# Reading the interface of a CutA minibinder

The target is the divalent-cation tolerance protein CutA from Planctomycetota: MIRLFMVSHPVENADKLARSLVSKSLAACVHILPKGTSVYSWNGNLCEEEEVLLLVKTAAEPNLLTSEILEAHPHDCPEIIGLDISTGHQDYLDWILKSTKGTP

The starting design is a helical minibinder of 92 residues: GEPTPEEEERNAELRARLFEIARRLNARYVEEAREIRENAGGGERARLLAKAERRVRRIHETLLRNYREAGASPEEVAEFEAPHDEAIRAAR

Computed backbone of the complex, before any changes:
């Protein structure tokens, strides 16, 4: 299954995580979006955080990918959301498969 | 149903990879705890140590769940848990 993972990360060291995932063949591509603001409620308080969103294109096993991100991520409950890719340019999707073939 | 030989081979690879991730996690936690003790004091030290422990326990819990889903036997689960328990003790 080819998936797009959305991973929120502090601006600091987001590039290190992206490079690590690609070098381990856990991602074919990681696109780091420009810094943005997340707004959410936690313990009844309105919170705002500056962070980046990583778009991770992968066919790696989702629990393995998630486990690797969790170990490397500075937060104890980071935003990691996976979406199945049902359609796209087939040559690009094939490239994602080939790029992550060396993982379970 | 029972996994195919191919599925069991894949599950064994997943378990091996998850074990190594947990090893890195535990080792980093022990090192982080040591650094906190060396560089922080008083209430700040206690707060940082508690935060680090909550983080490593939460992540390890997820790794263990994934390890079980990869077909780990009770013996393999015990082998997975023992280094974490040791890391918690070593960091205190």
């Amino acid at each position: 299954m080819i998936r797009l993972f959305m991973v929120s990360h502090p601006v600091e060291n987001a590039d290190k995580l992206a490079r690590s995932l690609v070098s381990k063949s856990l991602a074919a591509c990681v696109h780091i979006l420009p810094k943005g603001t997340s707004v959410y409620s936690w313990n009844g308080n309105l919170c705002e955080e500056e962070e980046v969103l990583l778009l991770v294109k992968t066919a790696a096993e989702p629990n393995l990918l998630t486990s690797e991100i969790l170990e490397a991520h500075p937060h104890d409950c980071p935003e990691i959301i996976g979406l199945d890719i049902s359609t796209g340019h087939q040559d690009y999707l094939d490239w994602i498969l080939k790029s992550t073939k060396g993982t379970p | 149903g029972e996994p195919t030989p191919e599925e069991e081979e894949r599950n064994a690879e997943l378990r091996a990879r998850l074990f190594e991730i947990a090893r890195r996690l535990n080792a980093r936690y022990v090192e982080e705890a040591r650094e906190i003790r060396e560089n922080a004091g008083g209430g700040e030290r206690a707060r940082l140590l508690a935060k680090a422990e909550r983080r490593v326990r939460r992540i390890h819990e997820t790794l263990l769940r994934n390890y079980r889903e990869a077909g780990a036997s009770p013996e393999e689960v015990a082998e997975f848990e023992a280094p974490h328990d040791e890391a918690i003790r070593a960091a205190r």

The site on CutA is a helical stretch from N63 to A72, together with nearby K24, loop residues E61 and H73 to C77, and the tail from G102 to P104. The binder faces it with helices 1 and 2.

All structures and effects below are predictions from a structural model, plausible but untested by experiment. Each mutant is made from and compared with the reference, the best design so far. Replacements are always in the binder.

## R28Y

Binder R28, in helix 1, lies against target E71 and forms a salt bridge with it. What happens with tyrosine there?

Result: The mutant is predicted to bind far more weakly, and the model cannot place it reliably. A neutral ring probably cannot make up for the lost charge pairing.

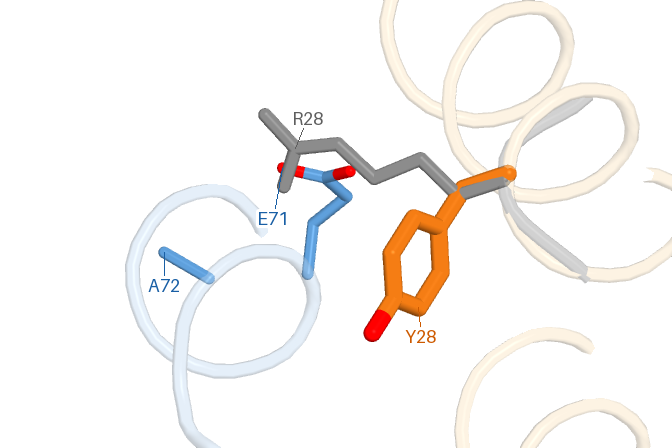
R28Y is laid onto the reference pose near target E71 and A72, with the old side chain gray, the new one orange and target residues blue. Each close-up shows one of several predicted models, with close polar atoms joined by dashes; a bond that most other predictions lack is treated as absent in the text.

## L14I/E81Q

Binder L14, in helix 1, touches target E61, L64 and P104, while binder E81, in helix 3, makes no lasting contact. How do isoleucine and glutamine compare?

Result: The calculation favors the pair, which becomes the reference. I14 keeps E61 and P104 but leaves L64, and binder R17 gains a hydrogen bond to the backbone of target G102. Q81 stays clear of the target. A better fit to the tail or one less negative charge near an acidic site could be responsible.

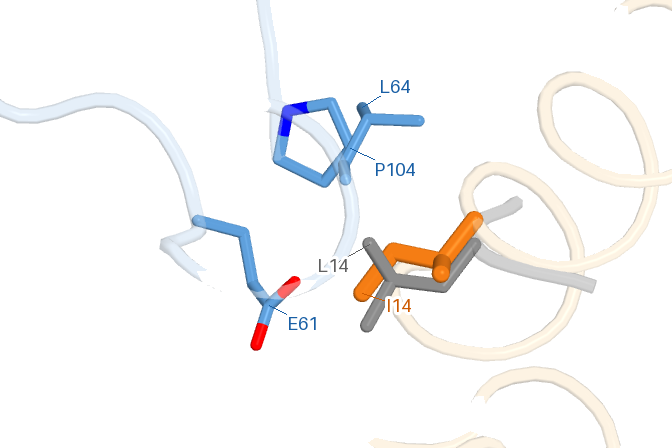
L14I is shown with target E61, L64 and P104.

## I21V/I59K

Binder I21, in helix 1, rests on target S67, E68 and E71, and binder I59, in helix 2, on target L70. What do valine and lysine bring?

Result: This mutant is predicted to bind more tightly and takes over as the reference. V21 keeps the same partners. K59 still touches L70, reaches target D76, and hydrogen bonds to the backbones of target L70, H73 and H75. Binder R55 trades its backbone bonds to target E71 and H73 for contact with D76, and binder R58 meets target C77. Lysine plausibly suits the carbonyls exposed where the target helix ends, though both replacements came together.

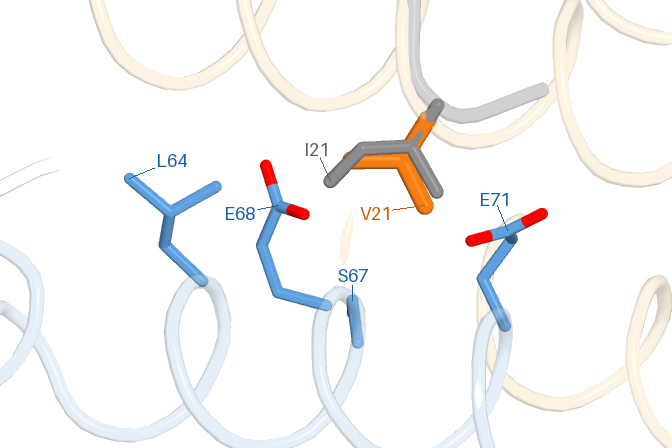
I21V appears beside target L64, S67, E68 and E71.

## R55A/L63Y

In helix 2, binder R55 touches target D76 and binder L63 touches target S67. What follows from shrinking one and enlarging the other?

Result: The combination is computed to be strongly unfavorable. A55 still meets D76, while Y63 lies against target S67 and L70 and hydrogen bonds to the backbones of S67 and target E71. The added contacts do not explain the decline, though a large ring might strain the fit.

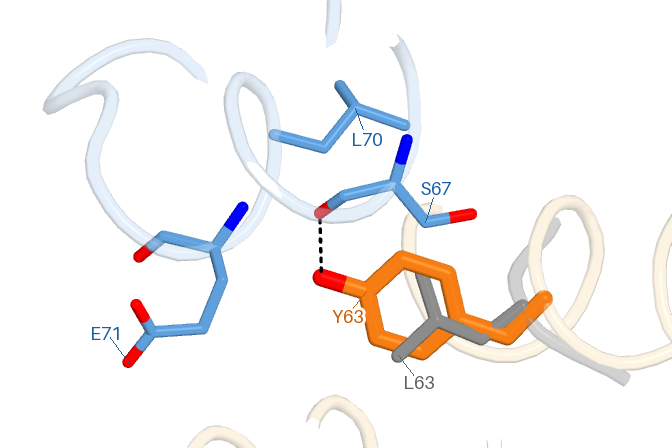
L63Y is drawn with target S67, L70 and E71.

## R10I/L25R

In helix 1, binder R10 only grazes target E61 and P104, and binder L25 leans on target E71. Can charged and nonpolar side chains trade places?

Result: By the model, the mutant is much less likely to bind, and no dependable arrangement emerges. Arginine beside E71 looks complementary, but it may crowd binder R24 and R28, which already pair with that glutamate. R10I may also contribute.

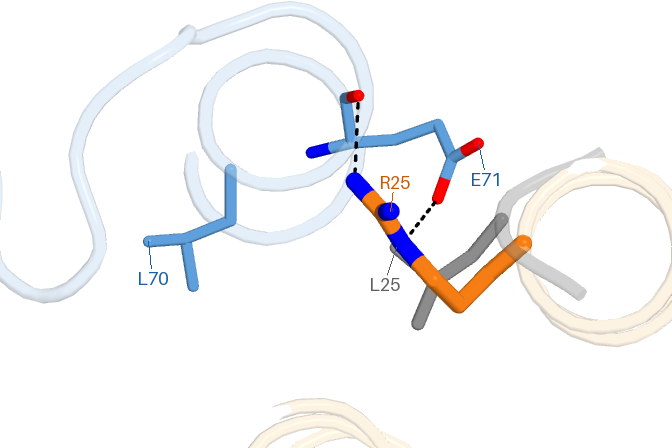
L25R is shown near target L70 and E71.

## R28F/R55I

Binder R28 pairs with target E71, and binder R55 lies against target D76. How does the design fare with both made hydrophobic?

Result: The calculation disfavors it. F28 finds no stable partner, I55 still touches D76, and binder K59 loses its contact with D76. The missing salt bridge is a likely cost, as with R28Y, although this pair's penalty is smaller.

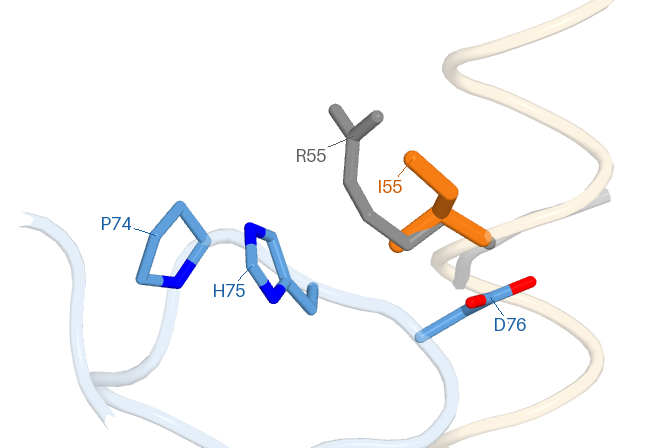
R55I is drawn beside target P74, H75 and D76.

## L18K/L25I

Binder L18, in helix 1, contacts target L64, and binder L25 contacts target E71. What is the effect of lysine and isoleucine?

Result: Predicted binding is far weaker, with no trustworthy placement on the target. Lysine puts a charge against a nonpolar partner, and isoleucine branches closer to the backbone than leucine. Either might disturb the fit.

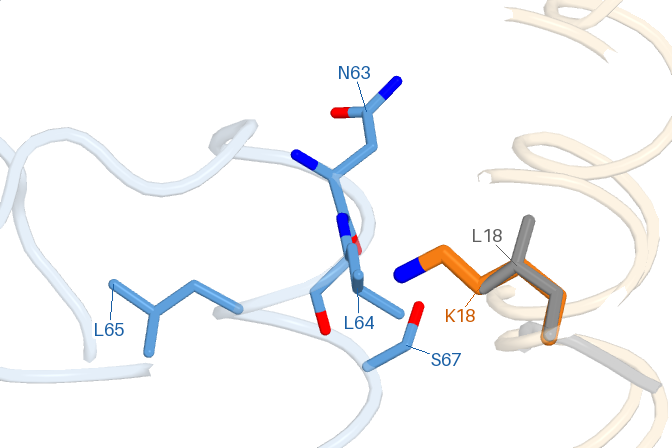
L18K is overlaid on the reference pose near target N63, L64, L65 and S67.

## R24Q/N66D

Binder R24, in helix 1, forms salt bridges with target E68 and E71, despite the like charge of nearby target K24. Binder N66, in helix 2, hydrogen bonds to target S67 and the backbone of target N63. Do glutamine and aspartate suit these places?

Result: The pair is predicted to be severely damaging, and the complex is left uncertain. Glutamine cannot form salt bridges, and aspartate has no side-chain hydrogen to donate. Both also make the binder more negative, probably a drawback here.

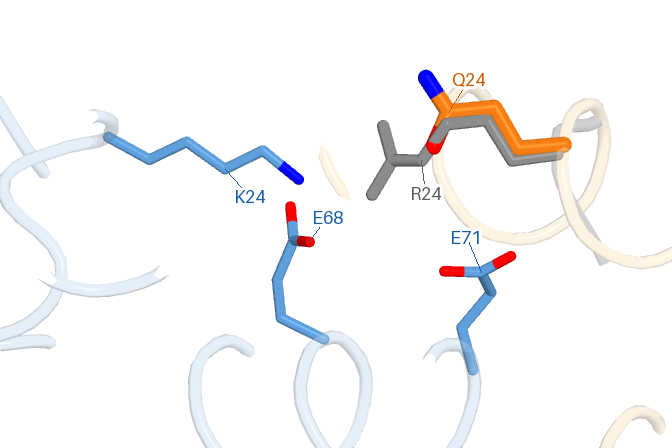
R24Q is laid onto the reference pose with target K24, E68 and E71.

## R10I/K59T

Binder R10 brushes target E61 and P104, while binder K59 bonds to the backbones of target L70, H73 and H75. What do isoleucine and threonine do?

Result: The calculation strongly disfavors this mutant. I10 skims P104, and T59 keeps only a contact with L70. Binder R55 leaves target D76, while binder R58 loses its salt bridge to D76 and its contact with target C77. Threonine seems too short to hold the loop, though R10I may share the blame.

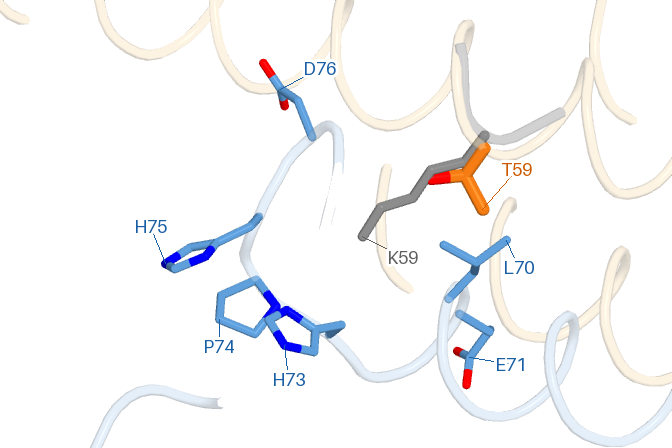
K59T is shown with target L70, E71 and the loop from H73 to D76.

## K59R

Binder K59 touches target L70 and D76 alongside its backbone bonds. Is arginine an equivalent?

Result: The mutant is predicted to bind more weakly. R59 retains the bonds to target L70, H73 and H75 but loses D76. Binder R55 and R58 also lose close contact with D76, and R58 with target C77. The broader guanidinium group probably fits this loop less well than a compact amine.

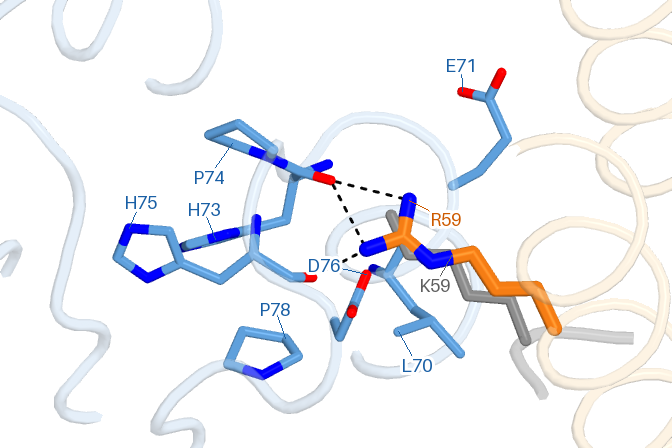
K59R is drawn with target L70, H73, H75 and D76.

## R10K

Binder R10 makes only glancing contact with target E61 and P104. Does lysine change anything?

Result: The replacement is predicted to be tolerated, without a clear gain, so R10 stays. K10 has no persistent target contact, suggesting that these light touches contribute little.

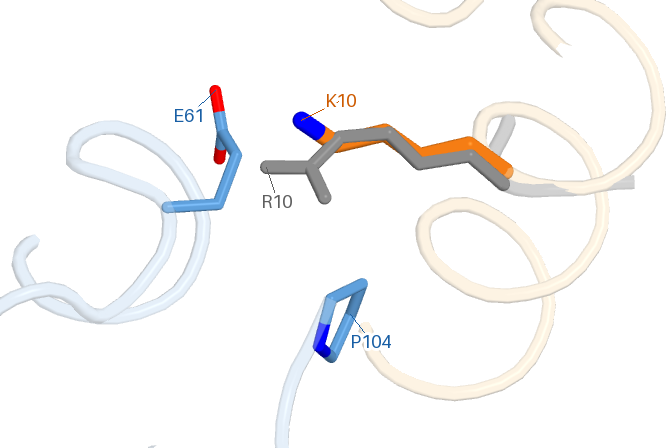
R10K appears near target E61 and P104.

## L18M/R24H

Binder L18 touches target L64, and binder R24 pairs with target E68 and E71. How do methionine and histidine perform?

Result: The mutant is computed to be unfavorable. M18 keeps L64 and adds target N63, while H24 touches E71 without either salt bridge. Histidine is shorter and mostly neutral, so lost charge pairing is a plausible cause, although the replacements are not separated.

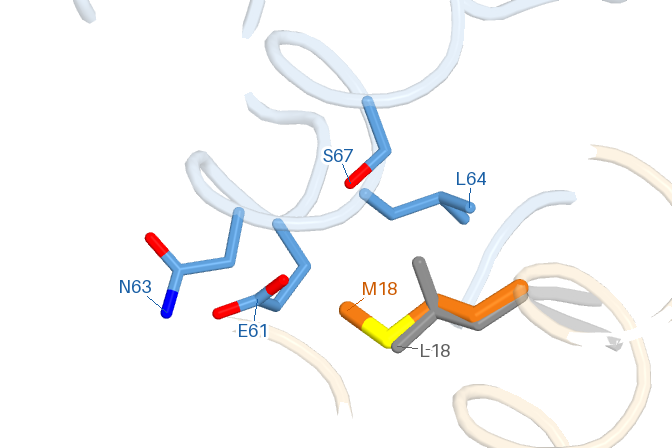
L18M is shown with target E61, N63, L64 and S67.

## R55D

Binder R55 rests against target D76. What happens when its charge is reversed?

Result: Predicted binding is about the same, and the reference stands. D55 still touches D76 despite their like charges. This position apparently needs no positive charge, which casts suspicion on L63Y and R28F in the earlier pairs without isolating them.

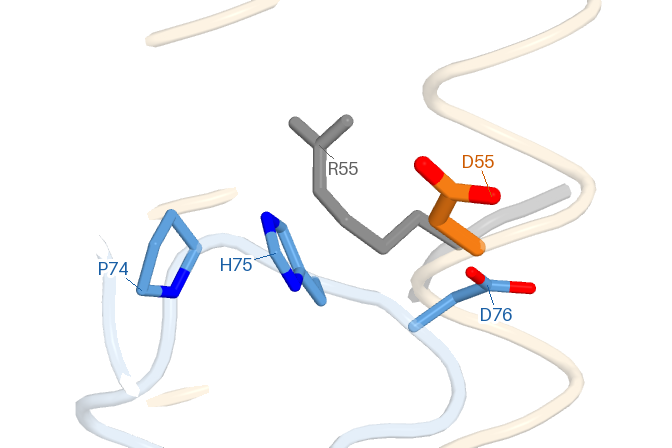
R55D is drawn beside target P74, H75 and D76.

## V21I

Binder V21 sits against target S67, E68 and E71. What does restoring the original isoleucine do?

Result: The calculation finds little to choose between them, and V21 is kept. I21 has the same partners, although binder L18 loses touch with target L64. Either branched side chain seems to fit, which points to I59K as the source of the gain in I21V/I59K.

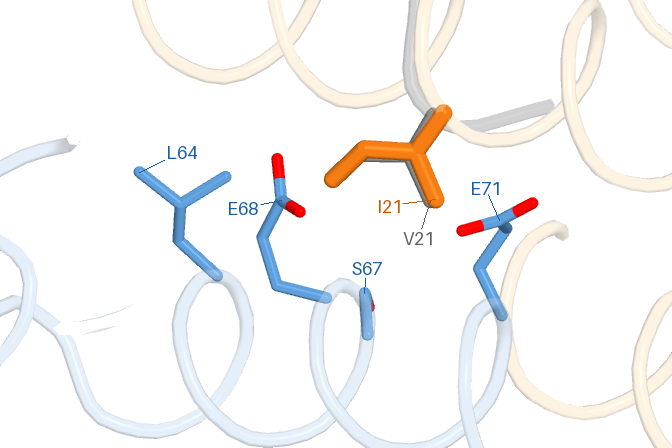
V21I is shown with target L64, S67, E68 and E71.

## R17Y/V21R

Binder R17, in helix 1, touches target L64 and P104 and bonds to the backbone of target G102. Binder V21 faces target S67, E68 and E71. How are tyrosine and arginine received?

Result: The model makes binding much less likely and settles on no convincing complex. Tyrosine may forfeit the bond to the tail, and arginine may be too large for the space at 21, even with glutamates nearby.

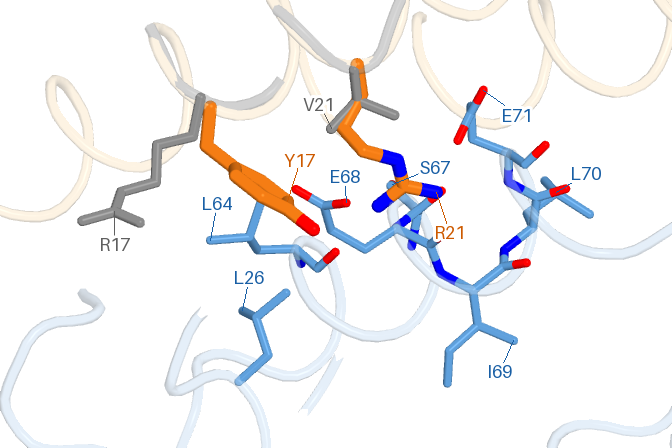
R17Y/V21R is overlaid on the reference pose near target L64, S67, E68 and E71.

## I14H

Binder I14 contacts target E61 and P104. Can histidine fill this role?

Result: Histidine is computed to be highly unfavorable. H14 keeps E61 but loses P104. An aliphatic side chain probably matches the nonpolar proline ring better than a polar imidazole does.

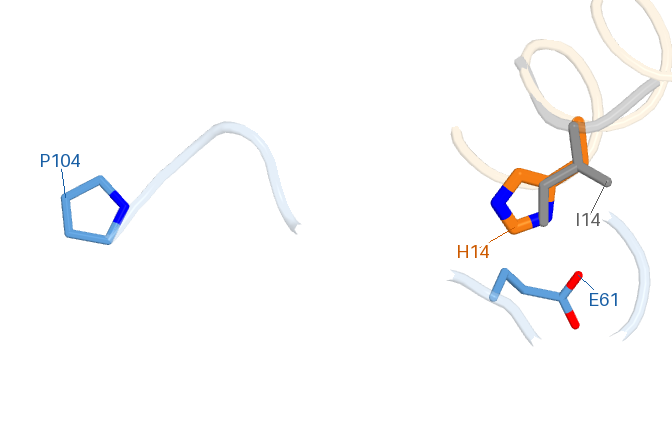
I14H appears with target E61 and P104.

## L18M/L63R

Binder L18 meets target L64, and binder L63 meets target S67. What comes of methionine and arginine here?

Result: The mutant is predicted to bind far more weakly, and its position on the target is unresolved. L18M was compatible with a defined complex earlier, so a long, charged residue at 63 is the likelier cause, though it is not tested alone.

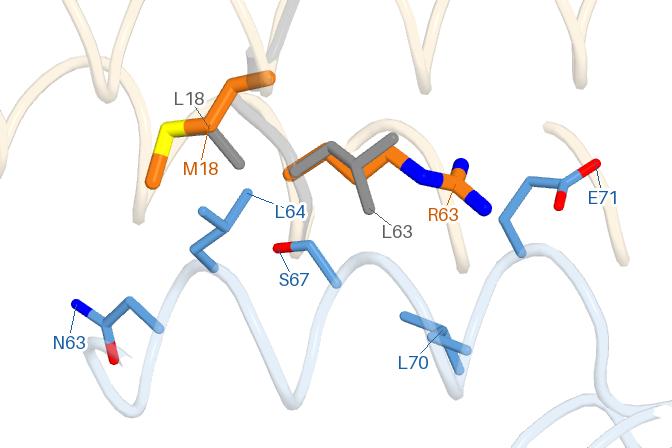
L18M/L63R is laid onto the reference pose near target N63, L64, S67 and L70.

## N66F

Binder N66 touches target N63 and hydrogen bonds to its backbone and to target S67. What happens with a nonpolar ring instead?

Result: Phenylalanine is predicted to be advantageous, and this mutant becomes the reference. F66 gives up the hydrogen bonds and lies against target N63 and T66. Binder R55 gains contact with target H75, while binder R24 loses its salt bridge to target E71. Covering more of the target helix probably outweighs the lost polar interactions.

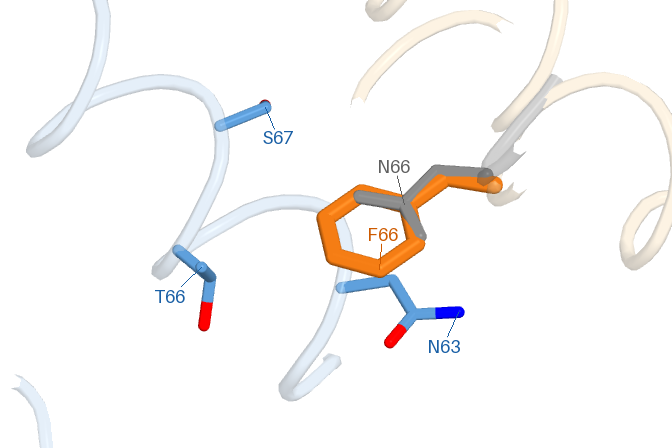
N66F is shown with target N63, T66 and S67.

## K59A

Binder K59 touches target L70 and D76 and bonds to the backbones of L70, H73 and H75. Is alanine enough?

Result: The replacement is predicted to be very damaging, leaving no reliable binding arrangement. Alanine can neither reach the loop nor donate side-chain hydrogen bonds, which likely removes an anchor.

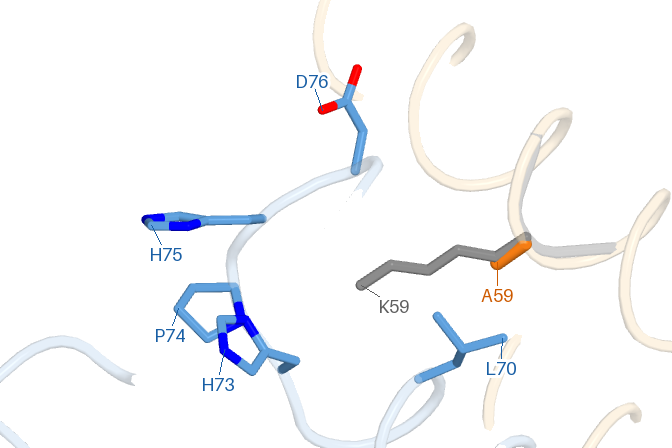
K59A is overlaid on the reference pose with target L70 and H73 to D76.

## The final design

The best design carries L14I/I21V/I59K/N66F/E81Q: GEPTPEEEERNAEIRARLFEVARRLNARYVEEAREIRENAGGGERARLLAKAERRVRRKHETLLRFYREAGASPEEVAEFQAPHDEAIRAAR

It is predicted to bind much more tightly than the start, and its interface is modelled with confidence.

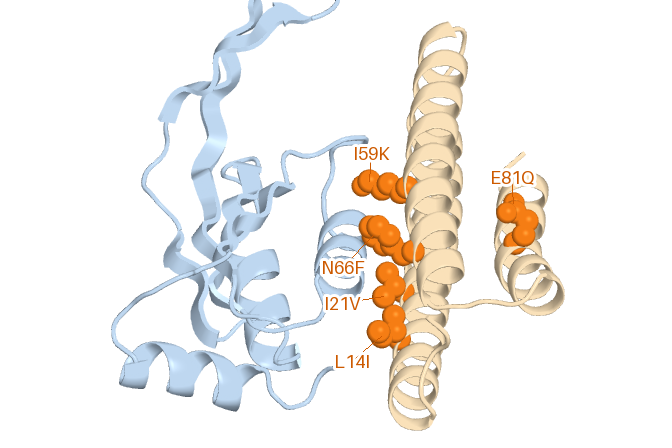
The final complex has the target in pale blue, the binder in pale orange, and side chains that differ from the start as orange spheres.

## What this target wants

The predictions favor lysine at binder position 59, bonding to the backbones of target L70, H73 and H75, with binder R58 pairing with target D76. Arginine at 59 is a poorer match, and short side chains appear poorer still. The predictions also favor arginine at binder 28 for target E71 and, on evidence from paired replacements, at binder 24 for target E68.

Nonpolar contacts complete the preferred interface: binder I14 against target P104, valine or isoleucine at binder 21 against the target helix, and binder F66 over target N63 and T66. Binder R17 and the leucines at 18, 25 and 63 are best kept, although they were changed only in pairs. Binder 10 accepts lysine, and 55 even accepts aspartate.

The calculations argue against aromatic rings at binder 28, histidine at 14 and, less directly, bulky or charged residues at 21, 25 and 63. Positive charge seems useful where it fits a specific partner, and extra contacts alone do not ensure tighter predicted binding.